# Mutations in an antibody Fv modelled against a Rhodobacterales thioesterase

The target was a thioesterase from Rhodobacterales.

Target sequence (residues cited without a prefix): MRQVPTVKQDYLYFEELKTRWRDSDVYGHMNNAVFYEYADTIVNSWLINKGSLNVPSSKTVGLVVETRCTYFSELKFPDLVTAGLKLNKLGNSSVHYEIGLFSNFEEKTAARISFIHVFVDVKTRKPKKIPSKLLEPLKSLMKD

Starting Fv (heavy chain H: and light chain L:, each numbered sequentially): VH: EVKLQESGGGLVQPGGSLKLSCATSGFSVNIDYIYWVRQTPEKRLEWVAYIAPNGGAPYYPDTVKGRFTISRDNAKNTLYLQMSRLKSEDTAMYYCARAQVGRIIVYWGQGTTVTVSS VL: DIVLTQSPSSLSASLGDTITITCHASQNIEDLLSWYQQKPGNIPKLLIYKASMLYTGVPSRFSGSGSGTGFTLTISSLQPEDIATYYCQQSYGNTTTFGGGTKLEIK

Co-folded model of the target and the binder:
Amino acid sequence: MRQVPTVKQDYLYFEELKTRWRDSDVYGHMNNAVFYEYADTIVNSWLINKGSLNVPSSKTVGLVVETRCTYFSELKFPDLVTAGLKLNKLGNSSVHYEIGLFSNFEEKTAARISFIHVFVDVKTRKPKKIPSKLLEPLKSLMKD
Amino acid sequence: EVKLQESGGGLVQPGGSLKLSCATSGFSVNIDYIYWVRQTPEKRLEWVAYIAPNGGAPYYPDTVKGRFTISRDNAKNTLYLQMSRLKSEDTAMYYCARAQVGRIIVYWGQGTTVTVSS
Amino acid sequence: DIVLTQSPSSLSASLGDTITITCHASQNIEDLLSWYQQKPGNIPKLLIYKASMLYTGVPSRFSGSGSGTGFTLTISSLQPEDIATYYCQQSYGNTTTFGGGTKLEIK
Repeated sequence: MRQVPTVKQDYLYFEELKTRWRDSDVYGHMNNAVFYEYADTIVNSWLINKGSLNVPSSKTVGLVVETRCTYFSELKFPDLVTAGLKLNKLGNSSVHYEIGLFSNFEEKTAARISFIHVFVDVKTRKPKKIPSKLLEPLKSLMKD
Repeated sequence: EVKLQESGGGLVQPGGSLKLSCATSGFSVNIDYIYWVRQTPEKRLEWVAYIAPNGGAPYYPDTVKGRFTISRDNAKNTLYLQMSRLKSEDTAMYYCARAQVGRIIVYWGQGTTVTVSS
Repeated sequence: DIVLTQSPSSLSASLGDTITITCHASQNIEDLLSWYQQKPGNIPKLLIYKASMLYTGVPSRFSGSGSGTGFTLTISSLQPEDIATYYCQQSYGNTTTFGGGTKLEIK
């Protein structure tokens, strides 16, 4: 089942991303690996700024277990890129983020990225419940 | 369709206060940078405030810092500019403006006039 | 603050002319310069962003160039509807400033 482009109003947290010449191929088209780097950047930025992820000695960490990207249009250097963030699903130990990438002033996504964290014990690497301090911030990334 | 409409301008004495409103539609006020920009009688354009997305911090030039406060009400899709200790040099047409990525202003409201005079 | 100096402050030209307006920044602003057109009695409209990118719906007779500290707006084949004041604007760093404007009149 193919996804369709989303719009800026579908997302709840936004950051601007800089494009770089080295991130593109010889024709100026963005390297696919860069999109995953952008997704990782906005998720980690949100965790630091809104999710209180700033304790190095935390006993619970989120590990990326799955990332998928659906492309609708090109991103090119030197496009201005906006990343939007929302949650698709909030499980007991898993968080299913969605990142939308927007080119320049376009209102429709150029790409949609599914990005899944599973929270684990730092020492054992076994799944753990999402830290309770994160639950209300994470719910703020969900639309009804 | 993106629209911005200012209101709340008028005549006020020096030292007075006014609160401007900017009603918006066609976008969420939380997703982009929103500006207040004024145009003086001499036709100069000056930014006087902006607020970042995601509930981000406001920014002001030194000429109005401490006197003006930008805020937003996401539920009402409305921006505000609270102006205090107004001076004659604050006389201008005040625009609400939507800036997108790179803080590039793409949409302008129609403006509301503020006149500071005895 | 980053100062933008526009030149000339006013300009009178004939229909069909090609004209240029310059904007000089007091420091390097990369390509983060925009151009706006304000027709008499109207609100400003975006023409050009990132120094040279044409905004949607703007006629191709408008073009922009430059980077760093020196920028140029060019209008070719001047039309009656181009009577306006033109402003440059920078969005580098945490501040936003505008040039002083260039008033264009048609002889």

All structures and binding outcomes described here were computed, and none was measured.

## Variant 1: H:S28F and H:N54R

H:S28F with H:N54R produced weaker predicted binding than the starting Fv, which remained the working design. In CDR-H2, H:N54 had rested against target Y13 and F14, with hydrogen bonds from its side chain to the F14 backbone and from its backbone to target K50. H:S28 in CDR-H1 had only grazed Q9. The variant could not be placed reliably, but arginine was plausibly too long to reproduce the bond to F14.

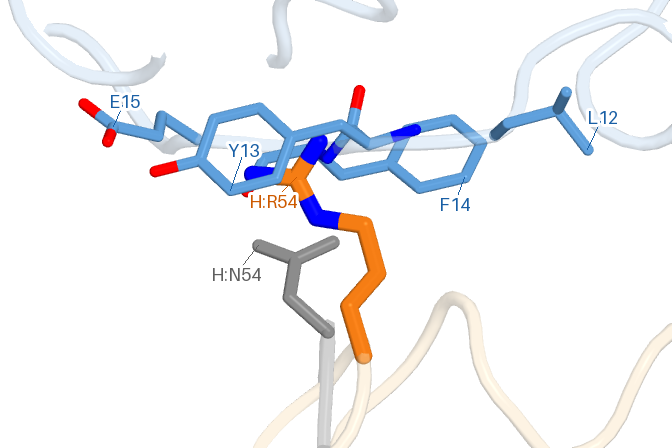
H:N54R overlaid on the earlier design's pose, with the old side chain gray, the new one orange, and target L12, Y13, F14 and E15 blue. Throughout, dashed lines are the polar contacts of just the one model drawn; some don't hold up in repeat predictions, and the text doesn't count them.

## Variant 2: H:N54F and H:V101K

Against the working design, H:N54F with H:V101K was predicted to bind far worse. H:V101 in CDR-H3 had nestled among E16, L80, N104 and F105. No dependable pose emerged, but lysine would bring charge into a partly hydrophobic site, and a phenyl ring could not supply the hydrogen bond to F14.

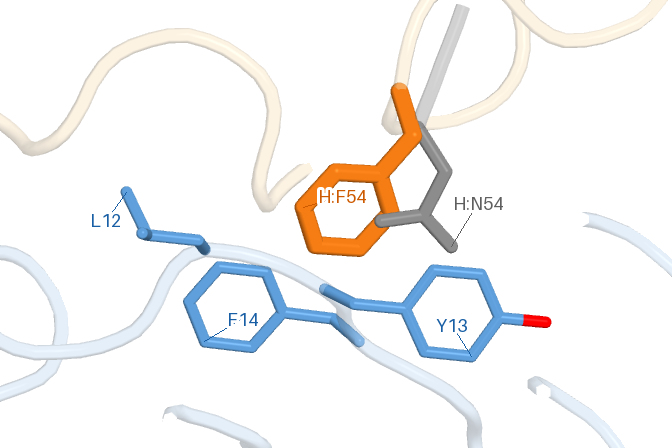
H:N54F overlaid on the earlier design's pose, beside target L12, Y13 and F14.

## Variant 3: H:N30V and H:N54I

For the binder carrying H:N30V and H:N54I, predicted association was disfavored relative to the working design. H:N30 in CDR-H1 had made only marginal contact with L12. Both mutations replaced amides with branched hydrocarbons, so lost hydrogen bonding was a possible cause, although the new contacts were uncertain.

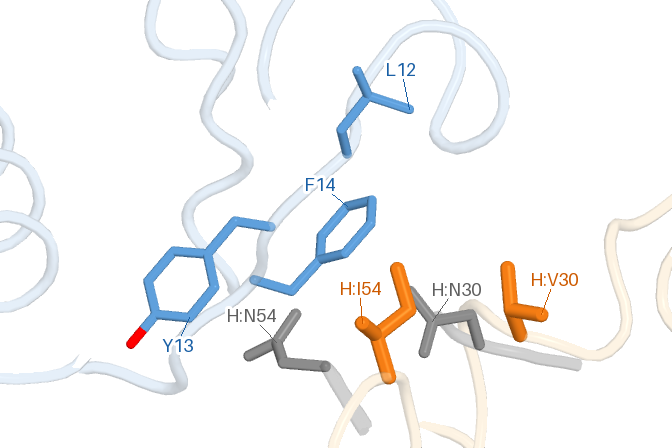
H:N54I and H:N30V with target L12, Y13 and F14.

## Variant 4: H:N30Y and H:N54D

H:N30Y with H:N54D weakened predicted binding and left the pose unresolved. Aspartate nearly matches asparagine in shape but lacks its hydrogen-bond donor, which the F14 backbone may have required. The added bulk of tyrosine near L12 could also have contributed.

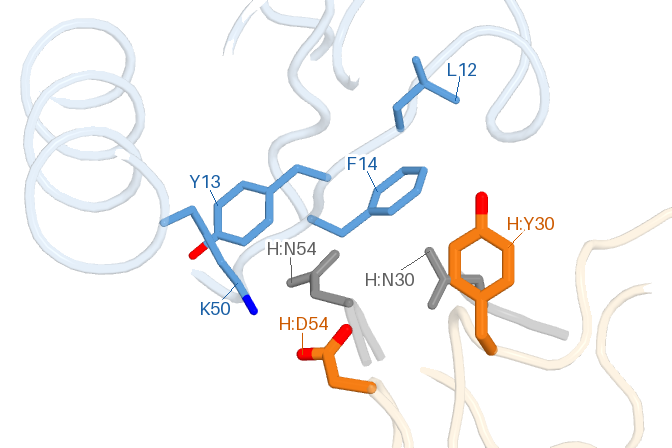
H:N54D and H:N30Y with target L12, Y13, F14 and K50.

## Variant 5: H:V101T and H:I104K

Compared with the working design, H:V101T with H:I104K fared far worse in the prediction. Both original CDR-H3 residues had lain against F105. No trustworthy pose was obtained, but a hydroxyl and a charged amine were probably poor substitutes for hydrocarbon around that ring.

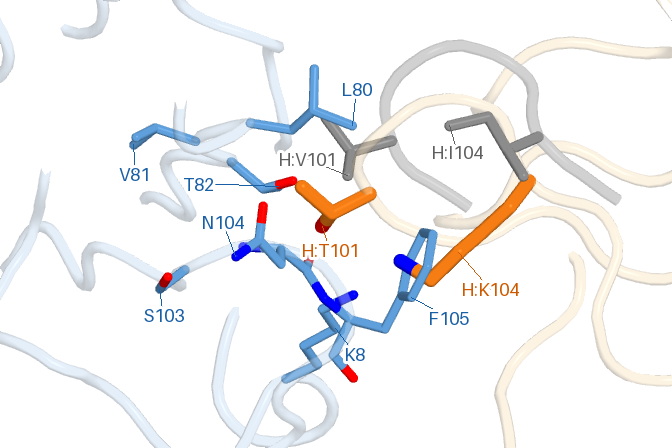
H:V101T and H:I104K overlaid on the earlier design's pose, with target residues including L80, N104 and F105.

## Variant 6: H:F27Y and H:V101T

With H:F27Y and H:V101T, modelled association was less favorable than for the working design. H:F27 in CDR-H1 had scarcely reached Q9, whereas H:V101 had been well embedded. Threonine preserves the shape of valine, so its polarity was a likely liability, though the paired mutation and an uncertain pose left this unproven.

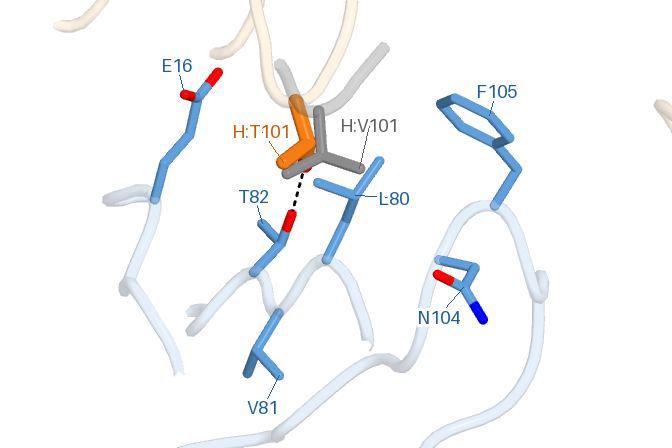
H:V101T with target E16, L80, V81, T82, N104 and F105.

## Variant 7: H:N54Y and H:G102H

H:N54Y with H:G102H gave weaker computed binding. H:G102 in CDR-H3 had hydrogen-bonded to E16 through its backbone, which histidine could in principle also do. Loss of the H:N54 amide was again the simpler explanation, but there was no reliable structure to support it.

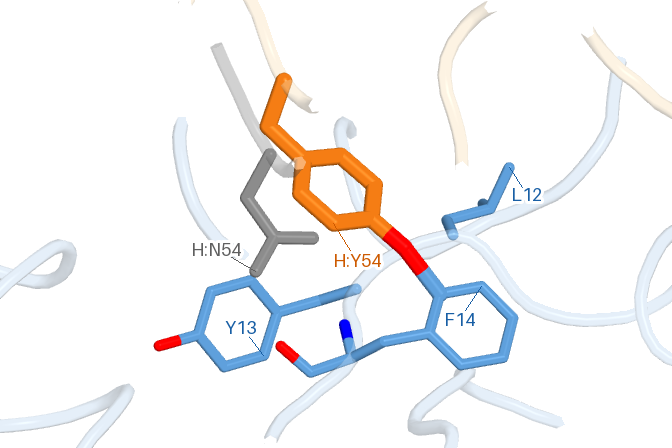
H:N54Y with target L12, Y13 and F14.

## Variant 8: H:I31S and H:A99G

Against the working design, H:I31S with H:A99G was predicted to bind better, and both mutations were carried forward. H:I31 in CDR-H1 had touched K8 and F14. Serine kept only the F14 contact, while neighbouring H:D32 gained a salt bridge with K8, perhaps because the smaller residue let the charges approach. H:99 in CDR-H3 made no consistent contact before or after, although glycine may have helped the loop adjust.

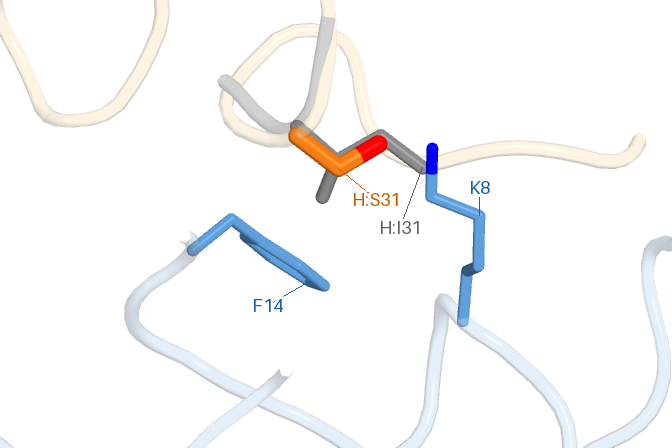
H:I31S with target K8 and F14.

## Variant 9: H:S31G and H:N54L

For the binder carrying H:S31G and H:N54L, predicted association was strongly disfavored relative to the new working design. Both original residues had engaged F14. The pose was indeterminate, but glycine removed one contacting side chain, and leucine, though close to asparagine in size, could not replace its hydrogen bond.

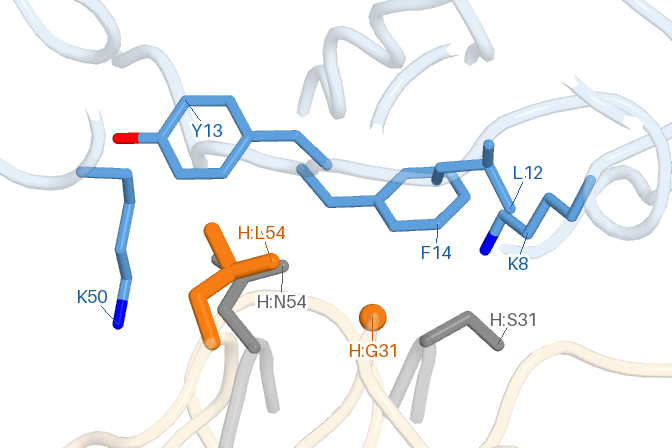
H:N54L and H:S31G with target K8, L12, Y13, F14 and K50.

## Variant 10: H:G26H and H:R98Y

H:G26H with H:R98Y produced much weaker predicted binding and no well-defined pose. H:G26 in CDR-H1 had only brushed Q9. H:R98 in CDR-H3 had formed a salt bridge with E107 while lying near the like charge of K8. Tyrosine could not form that bridge, whose value may have outweighed any repulsion.

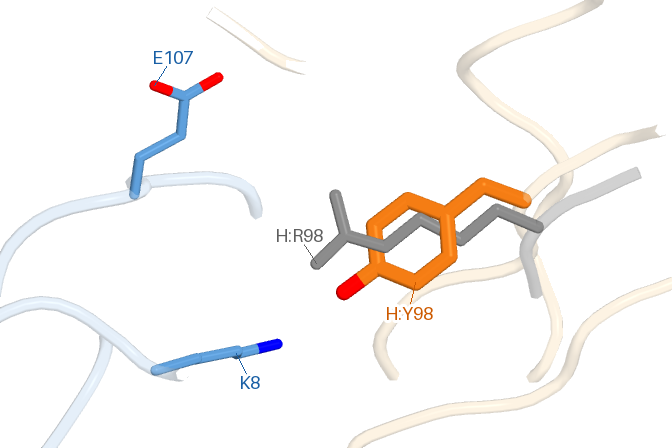
H:R98Y with target K8 and E107.

## Variant 11: H:Y33F and H:Q100E

Relative to the working design, H:Y33F with H:Q100E was computed to bind far worse. H:Y33 in CDR-H1 had lightly touched E16, and H:Q100 in CDR-H3 had leaned on F105. The new contacts could not be established, but glutamate may have been unfavorable beside that ring and the acidic E107.

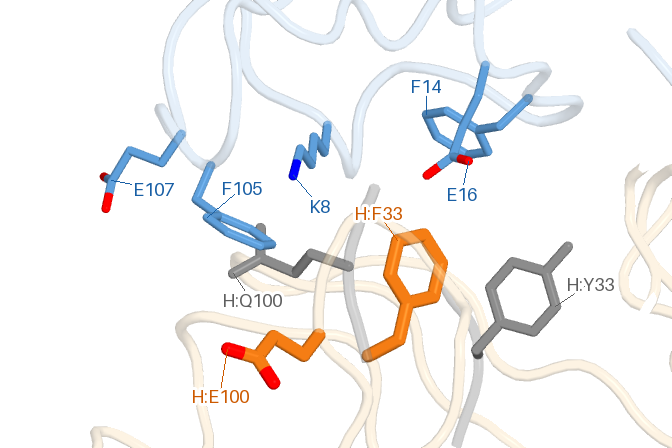
H:Q100E and H:Y33F with target K8, F14, E16, F105 and E107.

## Variant 12: H:R98L and L:Y49L

With H:R98L and L:Y49L, modelled association was much less favorable than for the working design. The framework residue L:Y49 had covered L80 and F105. The leucines removed both this aromatic ring and the charge that paired with E107. Either loss could have mattered, and the variant had no reliable pose.

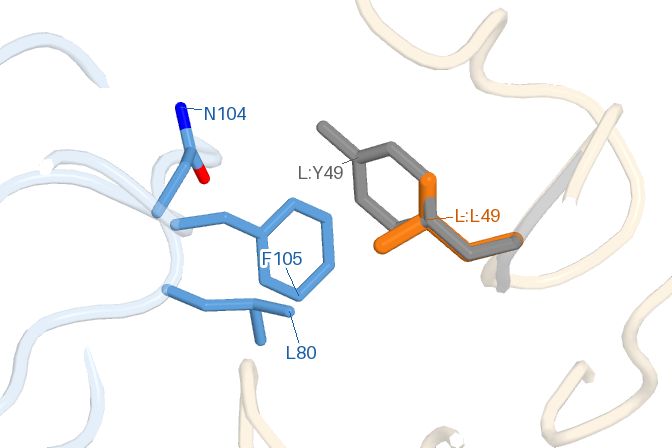
L:Y49L overlaid on the earlier design's pose, beside target L80, N104 and F105.

## Variant 13: H:Q100M and H:G102Q

H:Q100M with H:G102Q produced tighter predicted binding, and both entered the working design. Methionine maintained the F105 contact with a less polar side chain. H:Q102 kept the backbone hydrogen bond to E16 and added packing against L80, while H:V101 lost contact with N104. Better coverage of the hydrophobic L80 and F105 surface probably explained the joint gain.

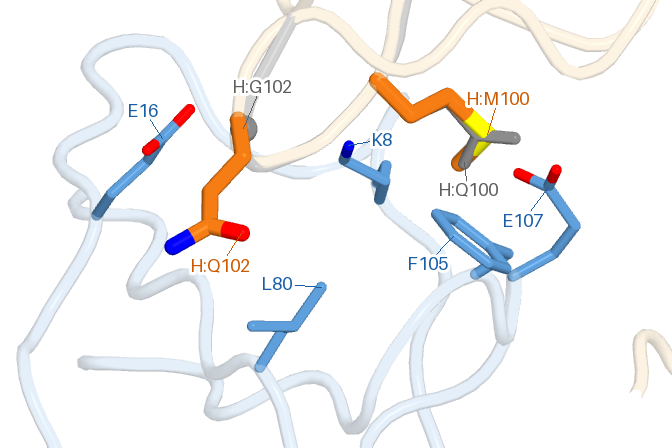
H:Q100M and H:G102Q with target K8, E16, L80, F105 and E107.

## Variant 14: H:S31R and H:Q102R

Against the working design, H:S31R with H:Q102R was predicted to bind far worse. H:R31 retained the F14 contact, reached Y11 and L12, and hydrogen-bonded to the Y11 backbone. H:R102 kept its backbone bond to E16 and added a salt bridge there, but no longer touched L80. H:N54 also lost its packing against F14. The lost packing and the cost of desolvating two arginines may have outweighed the new contacts.

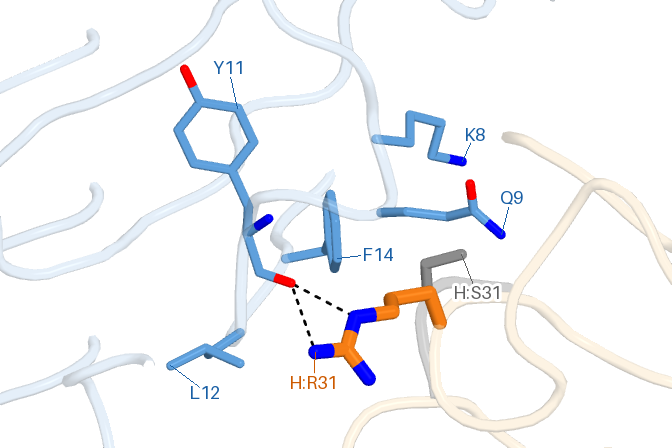
H:S31R with target K8, Q9, Y11, L12 and F14.

## Variant 15: H:N30A and H:D32E

For the binder carrying H:N30A and H:D32E, predicted association was disfavored relative to the working design. By this stage H:N30 formed a hydrogen bond to the L12 backbone, whereas alanine made no stable contact. H:E32 preserved the K8 salt bridge, but H:N54 lost its packing against F14. The missing bond, or a shift to accommodate the longer acid, could have been responsible.

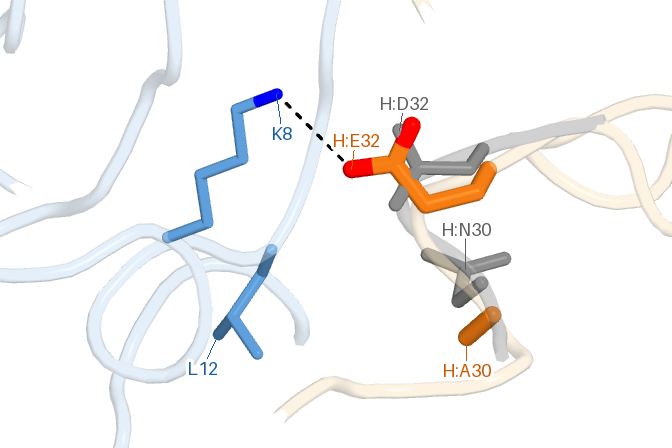
H:D32E and H:N30A with target K8 and L12.

## Variant 16: L:Y49F and L:Y55V

L:Y49F with L:Y55V left predicted binding about the same, and neither was retained. L:F49 kept the L80 and F105 contacts and added N104, suggesting that the hydroxyl was dispensable. In CDR-L2, L:V55 lost the contact that tyrosine had made with F105, but L:L46 now met that ring, possibly compensating.

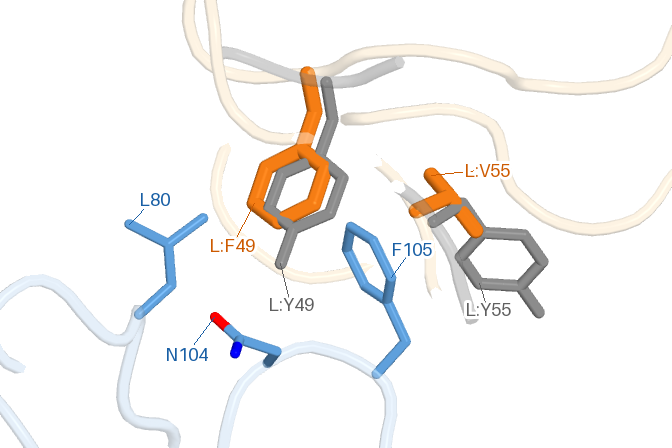
L:Y49F and L:Y55V with target L80, N104 and F105.

## Variant 17: H:G55D and H:A57K

Compared with the working design, H:G55D with H:A57K was predicted to bind better, and both were kept. Neither CDR-H2 position had contacted the target consistently. H:D55 now formed a salt bridge with target K50, while H:K57 still had no steady partner on the target. The new charge pair was the likelier cause, although it was not tested alone.

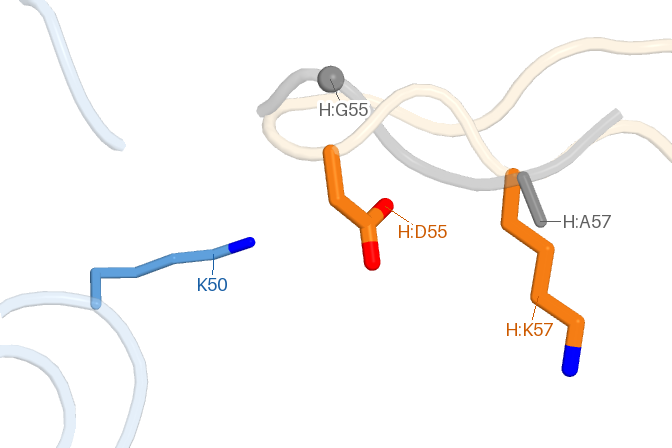
H:G55D and H:A57K with target K50.

## Final design and target preferences

Variant 17 was the best design overall, combining H:I31S, H:G55D, H:A57K, H:A99G, H:Q100M and H:G102Q. It was predicted to bind far better than the starting Fv, with a confidently modelled interface.

Final Fv: VH: EVKLQESGGGLVQPGGSLKLSCATSGFSVNSDYIYWVRQTPEKRLEWVAYIAPNDGKPYYPDTVKGRFTISRDNAKNTLYLQMSRLKSEDTAMYYCARGMVQRIIVYWGQGTTVTVSS VL: DIVLTQSPSSLSASLGDTITITCHASQNIEDLLSWYQQKPGNIPKLLIYKASMLYTGVPSRFSGSGSGTGFTLTISSLQPEDIATYYCQQSYGNTTTFGGGTKLEIK

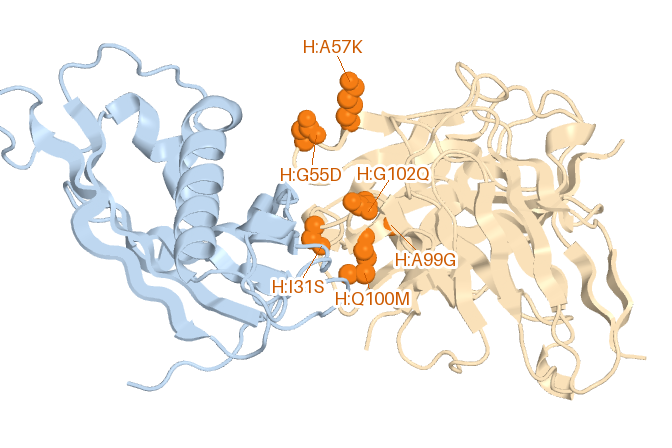
The final complex, with the target pale blue, the binder pale orange, and side chains that differ from the start as orange spheres.

The predictions favored a largely nonpolar enclosure for target F105, with aliphatic or methionine side chains at H:100, H:101, H:104 and H:106 and an aromatic ring at L:49. L:Y55 also lined this site but appeared replaceable alongside L:Y49F. H:V101, H:Q102, L:Y49 and L:K50 covered L80, and L:M53 reached P78.

Along the target strand from L12 to E16, they favored compact polar residues: asparagines at H:30 and H:54 bonded to the target backbone, and serine at H:31 lay against F14. The H:102 backbone engaged E16. Three salt bridges completed the preferred interface, joining H:D32 to K8, H:D55 to target K50, and H:R98 to E107.

The predictions disfavored every variant that replaced H:N54 or H:R98, placed polar or charged residues at H:101 or H:104, put an acid at H:100, or introduced arginines at both H:31 and H:102. Because mutations were always paired, these preferences for individual positions remained inferences.